Scientist: The surface this nanobody covers is a patch of beta strands, edged by loops and a short helix, on a carboxypeptidase regulatory-like domain-containing protein from Bacteroidota.

The target sequence: MKFARFTSFLMIFASAILFSSCEKEGVGGKNTLNIFVNHHNQAIPHAVVYIKYGQKEFPGEESNNYDQNITCDSNGEAKIENLRKGHYYLYSRGYDESIEMAVTGGVPVEIRQKSGEKSVNLPVTEEH

The starting nanobody: QVQLVESGGGLVQAGGSLRLSCAASGRISILYFMGWFRQAPGKEREFVAAIFWDTDYAYYADSVKGRFTISRDNAKNTVYLQMNSLKPEDTAVYYCAASRGGGSLRKAEYYDYWGQGTQVTVSS

In silico complex, binder last:
Amino acid sequence: MKFARFTSFLMIFASAILFSSCEKEGVGGKNTLNIFVNHHNQAIPHAVVYIKYGQKEFPGEESNNYDQNITCDSNGEAKIENLRKGHYYLYSRGYDESIEMAVTGGVPVEIRQKSGEKSVNLPVTEEH
Amino acid sequence: QVQLVESGGGLVQAGGSLRLSCAASGRISILYFMGWFRQAPGKEREFVAAIFWDTDYAYYADSVKGRFTISRDNAKNTVYLQMNSLKPEDTAVYYCAASRGGGSLRKAEYYDYWGQGTQVTVSS
């Protein structure tokens, strides 16, 4: 019937597959993203930053499209720690008090190394 | 897609306190801000306070700063308005509102979902 009866050979292949999935994007690595949310280089205090693991394109506006979120400080800065290398999408929602308008923006990010820090500029703008 | 239900209104003497609640249900993953507006008889609906759905950061009208506190409990999908040091001029129907984003959090026209309102009456 099938060559699949060589179970020891299949077990080796299954182990390789499981090992590969343990290296996917997400928490469990040694990388930090240092994020600056701004509108024309002016900080957006207290903006929310959403992150999607393993994604290059905008996942959408809903919070449940994302794997975690963090809030920027009064300088428009946030830090997301312990990331594995790979691809991420960052989406931010904020409020620009100087114009009294909600602002949003998004950027793809690639972490190419196993450990380190990466600065991310995240420009936002009013919708229209 | 989102339903808002207020509670906690009533009659209170000047200097007293009330806590309003607003429970959200439905597709709450689309929400950006929740806030409170109020409308006294013969007056326009005015902004009171707003809070980000995903954070504790809040915005207040000048007339209520230091007296009112907006907060949230996302485990219960509920936003609160703690109203202290109440004055007769705080008498109004209080409306909970929620926004999907876009525009000013201080203007009612940018809020997509509204509760039915709860009466707050502050006697002197």
């Amino acid at each position: 019937m099938k060559f699949a009866r060589f179970t020891s050979f299949l077990m080796i292949f299954a182990s390789a597959i499981l090992f590969s999935s343990c290296e996917k994007e997400g928490v469990g690595g040694k990388n930090t993203l240092n994020i600056f949310v701004n509108h024309h280089n002016q900080a957006i205090p207290h903006a929310v930053v959403y992150i999607k693991y393993g994604q290059k394109e905008f996942p959408g506006e809903e919070s449940n499209n994302y794997d975690q979120n963090i809030t920027c400080d009064s300088n428009g800065e946030a830090k997301i720690e312990n990331l594995r290398k790979g691809h991420y999408y960052l989406y931010s929602r904020g409020y620009d008090e100087s114009i009294e308008m909600a602002v949003t923006g998004g950027v793809p990010v690639e972490i190419r190394q196993k450990s380190g820090e990466k600065s991310v500029n995240l420009p936002v703008t009013e919708e229209h | 897609q989102v339903q808002l239900v207020e509670s906690g209104g009533g009659l209170v003497q000047a200097g007293g306190s009330l806590r309003l609640s607003c429970a959200a249900s439905g597709r709450i993953s689309i929400l950006y801000f929740m806030g409170w507006f109020r409308q006294a008889p013969g007056k326009e609906r005015e902004f009171v306070a707003a809070i980000f759905w995903d954070t504790d950061y809040a915005y207040y009208a000048d007339s209520v700063k230091g007296r009112f506190t907006i907060s949230r409990d996302n485990a219960k999908n509920t936003v609160y308005l703690q109203m202290n040091s109440l004055k007769p001029e705080d008498t109004a129907v209080y409306y909970c509102a929620a926004s999907r984003g876009g525009g000013s959090l201080r203007k009612a026209e940018y809020y997509d979902y509204w509760g039915q309102g709860t009466q707050v009456t502050v006697s002197s």

Colleague: Every structure and outcome here is computed, with nothing measured in an assay. Numbering runs sequentially along each chain, without an antibody scheme. Each variant is compared with the parent sequence, the best design so far.

Scientist: In the binder's CDR1, Ser29 hydrogen-bonds to target Glu62, Ser63 and Asn64, and Ile30 rests against Glu62. With Ser29 to Ala and Ile30 to Val, is binding up, down or flat?

Colleague: Down, in the prediction. Val30 still meets Glu62, but Ala29 loses the bonds to Glu62 and Asn64, so the missing hydroxyl may contribute.

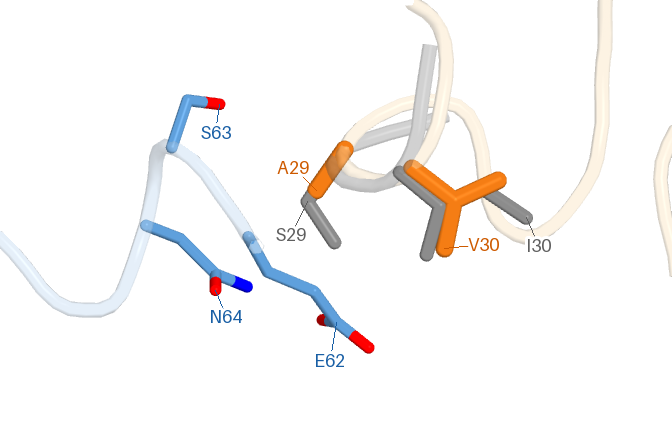
Ser29 to Ala and Ile30 to Val beside target Glu62, Ser63 and Asn64, with old side chains gray, new ones orange and target residues blue. Only one of the repeated predictions is pictured each time, with dashes for its possible hydrogen bonds; the text goes by what most predictions agree on, which may be fewer bonds.

Scientist: Binder Gly102, in CDR3, grazes target Ala102 and Glu127. How would Gly102 to Tyr, with Ile30 to Trp beside Glu62, change the interaction?

Colleague: It is predicted to weaken. Trp30 retains Glu62 and Tyr102 reaches target His128, so the contacts don't explain the decline.

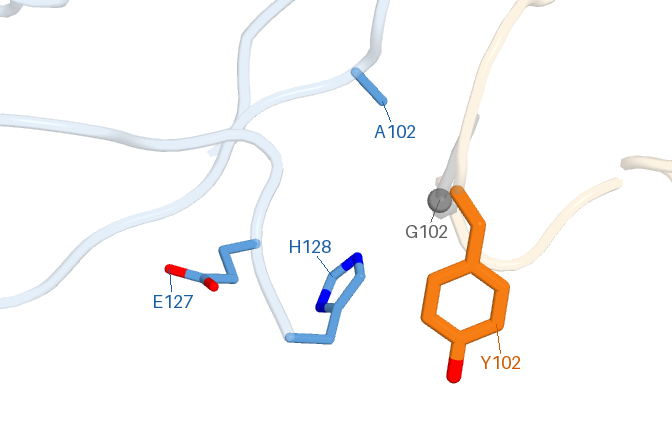
Gly102 to Tyr near target Ala102, Glu127 and His128.

Scientist: Binder Tyr32 lies against target Arg93 and Ala102 and bonds to Gly94's backbone, while binder Arg106 salt-bridges target Glu100. Do Tyr32 to Asn and Arg106 to Lys make association less stable?

Colleague: Yes, as modelled. Lys106 preserves the bridge, while Asn32 keeps only Arg93. Either substitution could be responsible.

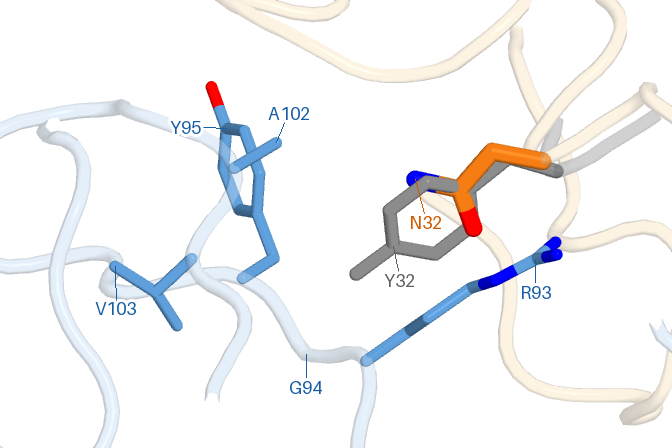
Tyr32 to Asn near target Arg93, Gly94 and Ala102.

Scientist: Binder Tyr59 sits against target Tyr95 and Glu97. Binder Leu105 also touches Tyr95, adding a backbone hydrogen bond. Should I worry about Tyr59 to Val with Leu105 to Tyr?

Colleague: Yes, predicted binding is far worse. Tyr105 contacts both target residues but loses the backbone bond, Val59 only brushes Glu97, and Arg106's bridge disappears. The fit around Tyr95 probably suffers.

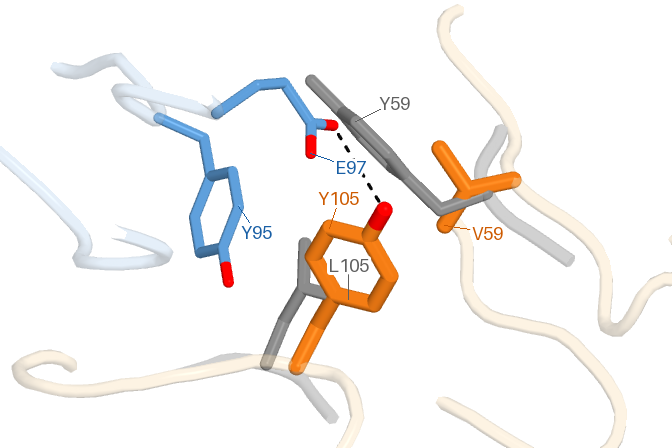
Leu105 to Tyr and Tyr59 to Val beside target Tyr95 and Glu97.

Scientist: Binder Asp54 hydrogen-bonds to target Tyr50. Up, down or flat after Asp54 to Tyr, with Leu105 to Asp against Tyr95?

Colleague: Sharply down, with no reliable binding pose predicted. Crowding near Tyr50, or a charge against Tyr95's ring, could explain it.

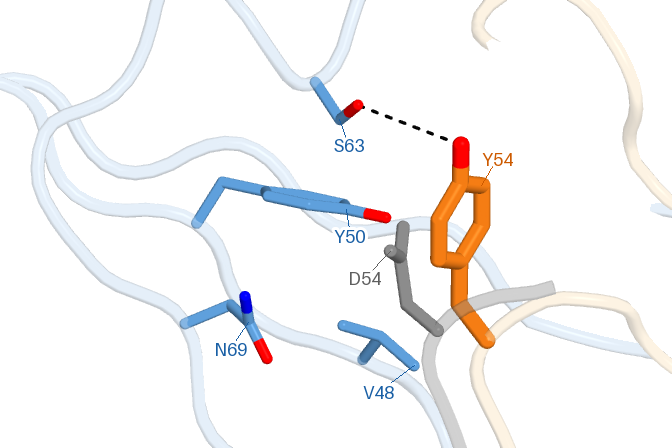
Asp54 to Tyr near target Val48, Tyr50 and Asn69.

Scientist: Binder Ser104 bonds to target Tyr95 and Glu100's backbone, while binder Arg100 has no lasting contact. What would Arg100 to Lys and Ser104 to Tyr do to the interaction?

Colleague: They are expected to weaken it greatly. The binder's placement becomes uncertain, perhaps because a ring is too bulky at 104.

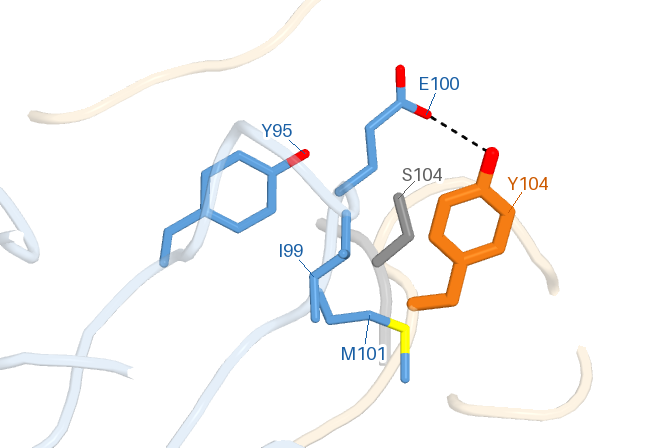
Ser104 to Tyr near target Tyr95, Glu100 and Met101.

Scientist: Binder Leu31 skims target Arg93. Does Leu31 to Ile, with that same Ser104 to Asn, destabilize the association?

Colleague: No, modelled stability improves, and this becomes the parent sequence. Ile31 remains peripheral. Asn104 keeps serine's bonds and adds packing and another bond to Glu100, although Arg106's bridge goes. The amide's longer reach may help.

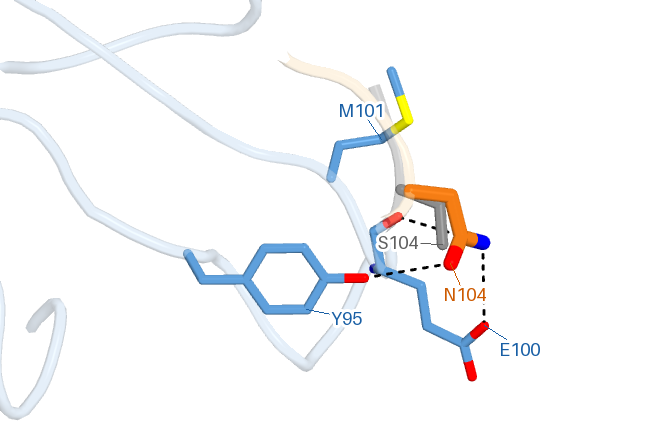
Ser104 to Asn near target Tyr95, Glu100 and Met101.

Scientist: I'm worried about changing both those Tyr95 partners, Asn104 to Thr and Leu105 to Met. Should I be?

Colleague: Yes, binding is predicted to worsen. Met105 keeps leucine's contacts and Arg106's bridge returns, but Thr104 lacks asparagine's extra hold on Glu100. That loss or methionine's different shape may matter.

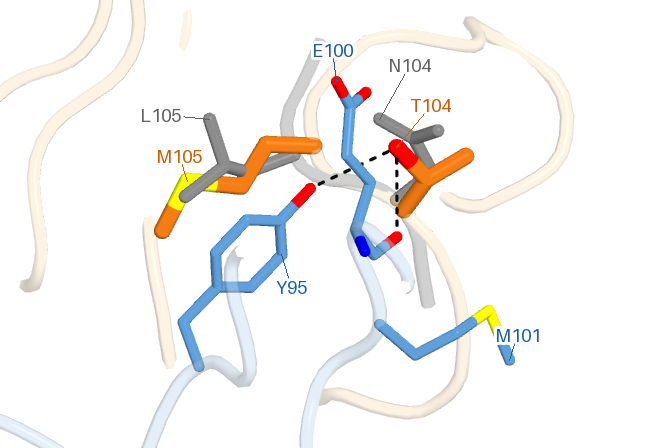
Asn104 to Thr and Leu105 to Met beside target Tyr95 and Glu100.

Scientist: In the binder's CDR2, Phe52 covers target Gly94 and Tyr95, and Thr55 meets target Val48 and Thr71. Up, down or flat with Phe52 to Tyr and Thr55 to Ser?

Colleague: Predicted binding is up, and both carry forward. Tyr52 lies against Val48 and Gly94 and hydrogen-bonds to Tyr95's backbone, while Ser55 bonds to Thr71. Adding polar bonds while keeping the ring plausibly suits these exposed strands.

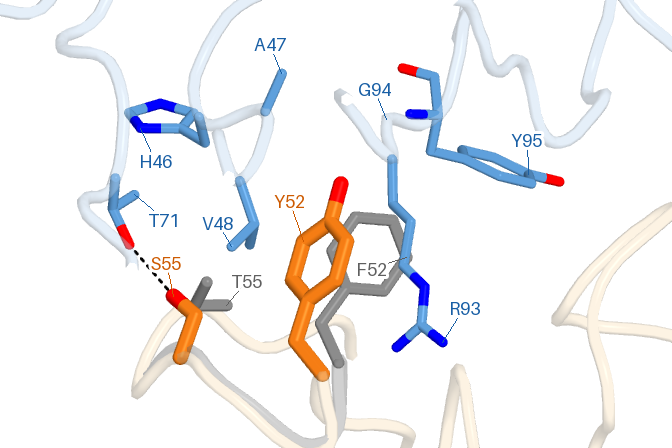
Phe52 to Tyr and Thr55 to Ser near target Val48, Thr71, Gly94 and Tyr95.

Scientist: Binder Arg100 still lacks a steady partner. How would Arg100 to Lys alone change the interaction?

Colleague: It is predicted to strengthen it, so it joins the parent sequence. Lysine finds no steady partner either, leaving the gain unexplained. This suggests Tyr104 was the trouble in the earlier pairing.

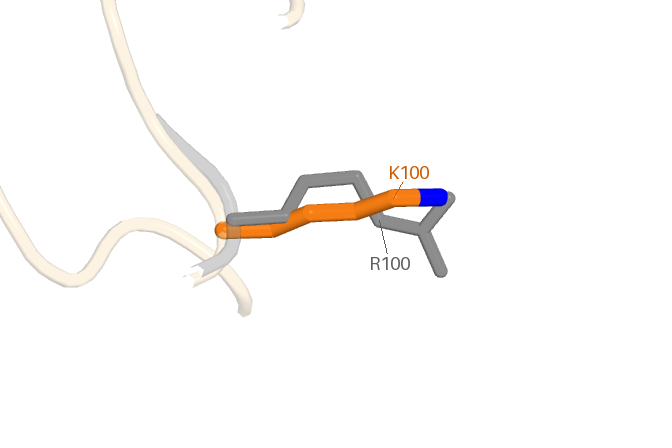
Arg100 to Lys, with no target residue close enough to draw.

Scientist: Does Leu105 to Ile alone, against target Tyr95, make association less stable?

Colleague: Yes, far less in the prediction. Ile105 keeps the same contacts, but binder Tyr32 loses target Gly94, Ala102 and Val103 while gaining Tyr91. Branching nearer the backbone may shift how the loops sit.

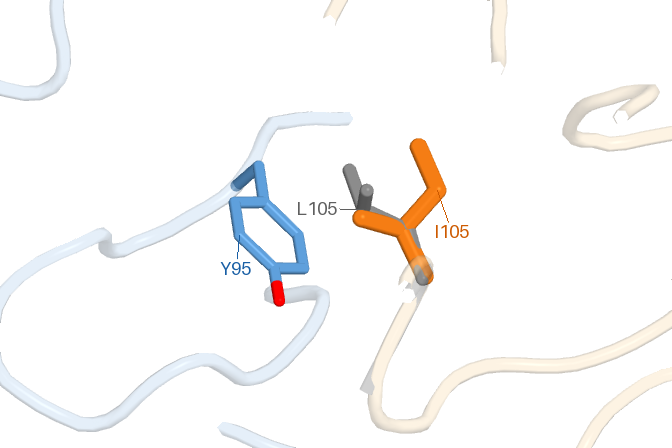
Leu105 to Ile beside target Tyr95.

Scientist: Binder Tyr32 now touches target Arg93, Ala102 and Thr104 and bonds to the Gly94 and Val103 backbones. Binder Ser55 now only skims Val48 and Thr71. Might Tyr32 to Ala and Ser55 to Gly wreck binding?

Colleague: No, they are expected to enhance it, and both stay. Ala32 keeps only Arg93, and Gly55 remains marginal. Binder Lys100 gains a backbone bond to Arg93 and Arg106's bridge returns, though binder Ile31 and Asp54 lose their links to Arg93. The loops may settle differently, but the contacts don't clearly explain the gain.

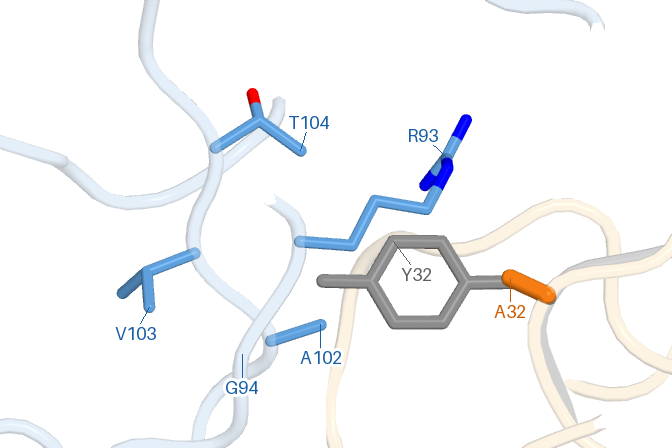
Tyr32 to Ala near target Arg93, Gly94, Ala102, Val103 and Thr104.

Scientist: Binder Tyr57 leans on target His46. Up, down or flat for Tyr57 to Thr?

Colleague: Far down, as computed. Thr57 still touches His46, but binder Tyr52 rearranges, losing Val48 and its bond to Tyr95's backbone. Tyr57 may help position that neighbor.

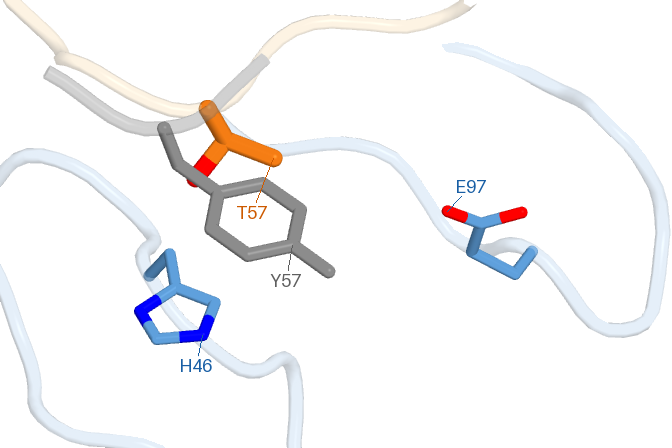
Tyr57 to Thr near target His46 and Glu97.

Scientist: Binder Ser29 still bonds to target Glu62, Ser63 and Asn64, and Asn104 to target Tyr95. How would Ser29 to Tyr and Asn104 to Phe affect the interaction?

Colleague: It would weaken greatly, by prediction. Tyr29 loses the Glu62 and Asn64 bonds. Phe104 rests on target Glu100 and Met101, and neither it nor Leu105 bonds to Tyr95. Added bulk seems a poor exchange for those hydrogen bonds.

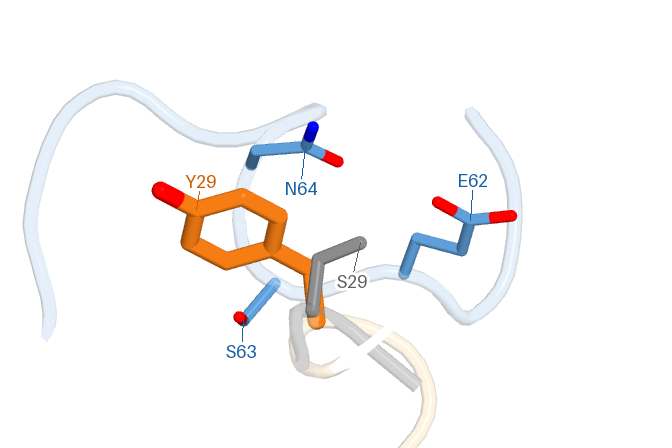
Ser29 to Tyr beside target Glu62, Ser63 and Asn64.

Scientist: Take the binder tyrosines against target His46, Tyr95 and Glu97. Do Tyr57 to Trp and Tyr59 to Asn destabilize the complex?

Colleague: Yes, computed stability falls steeply. Trp57 reaches His46 and Tyr95, but Asn59 hardly meets Glu97, and Leu105's backbone bond goes. The larger ring apparently cannot stand in for the tyrosine pair.

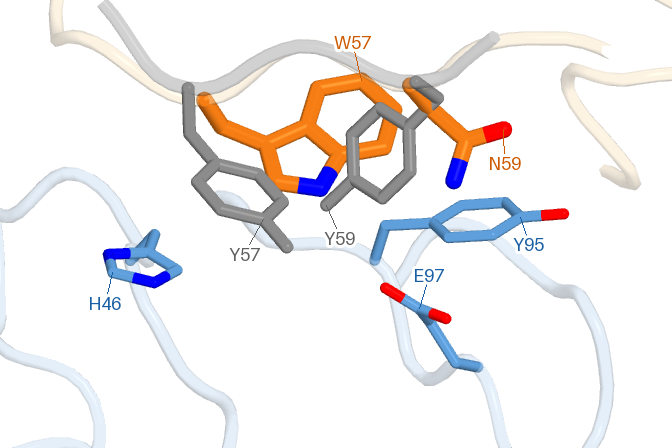
Tyr57 to Trp and Tyr59 to Asn near target His46, Tyr95 and Glu97.

Scientist: Binder Gly101 brushes target Arg93 and Glu127. Should Gly101 to Ser, with Leu105 to Met at Tyr95, worry me?

Colleague: Yes, expected binding is much worse. Met105 touches Tyr95 without the backbone bond, and Lys100 loses its bond to Arg93. CDR3 may change shape, through either substitution.

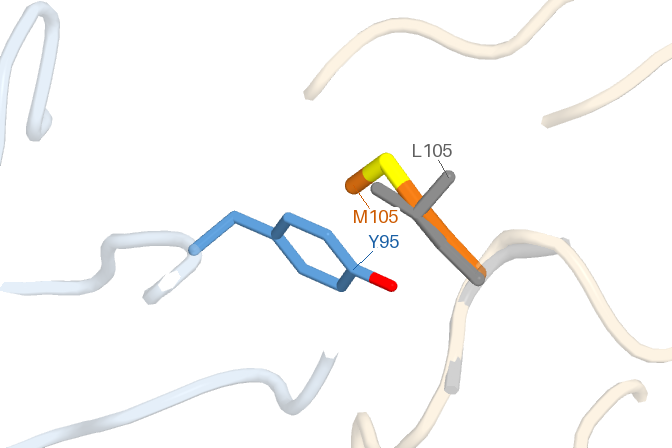
Leu105 to Met beside target Tyr95.

Scientist: Binder Asn104 and Leu105 both bond to target Tyr95. Up, down or flat after Asn104 to Thr and Leu105 to Glu?

Colleague: Far down in the prediction, with no dependable pose. As with aspartate, a charge at 105 probably suits the aromatic surface poorly, though threonine may contribute.

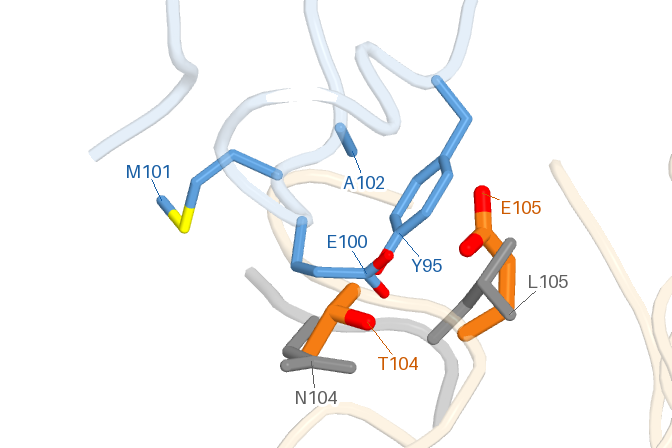
Leu105 to Glu and Asn104 to Thr, laid onto the parent's pose, near target Tyr95, Glu100 and Met101.

Scientist: Which design comes out best overall?

Colleague: The one combining Leu31 to Ile, Tyr32 to Ala, Phe52 to Tyr, Thr55 to Gly, Arg100 to Lys and Ser104 to Asn. It is predicted to bind far better than the start, with a confidently modelled interface.

Its sequence: QVQLVESGGGLVQAGGSLRLSCAASGRISIIAFMGWFRQAPGKEREFVAAIYWDGDYAYYADSVKGRFTISRDNAKNTVYLQMNSLKPEDTAVYYCAASKGGGNLRKAEYYDYWGQGTQVTVSS

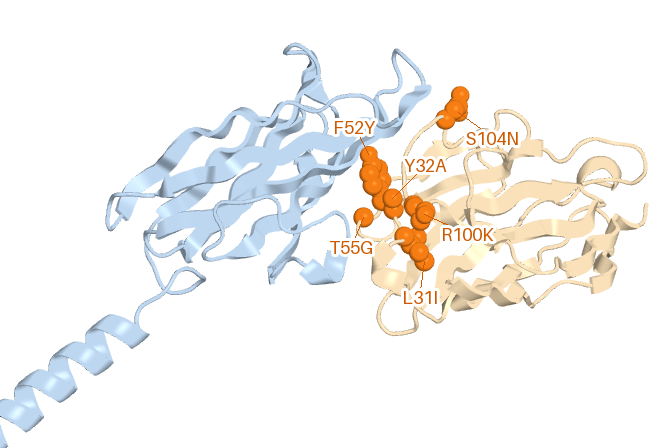
The final complex, with the target pale blue, the binder pale orange and side chains differing from the start as orange spheres.

Scientist: So what does this target want from a binder?

Colleague: The predictions favor surrounding target Tyr95 with binder Tyr52, Tyr59, Leu105 and a compact hydrogen-bonding residue at 104, preferably asparagine. They also favor binder Tyr57 against target His46, Asp54 bonded to target Tyr50, and a small hydroxyl at 29 for target Glu62 and Asn64. Binder Arg27 and Arg106 offer positive charges to target Glu62 and Glu100, while binder Gly103 pairs backbones with target Ala102. Small residues at binder positions 32 and 55 do well together, and lysine is preferred at 100.

They disfavor rings at 104, smaller side chains at 57 or 59, and charge or even modest reshaping at 105. The evidence is cleanest for Tyr57, Lys100 and Leu105, where single substitutions isolate the effect.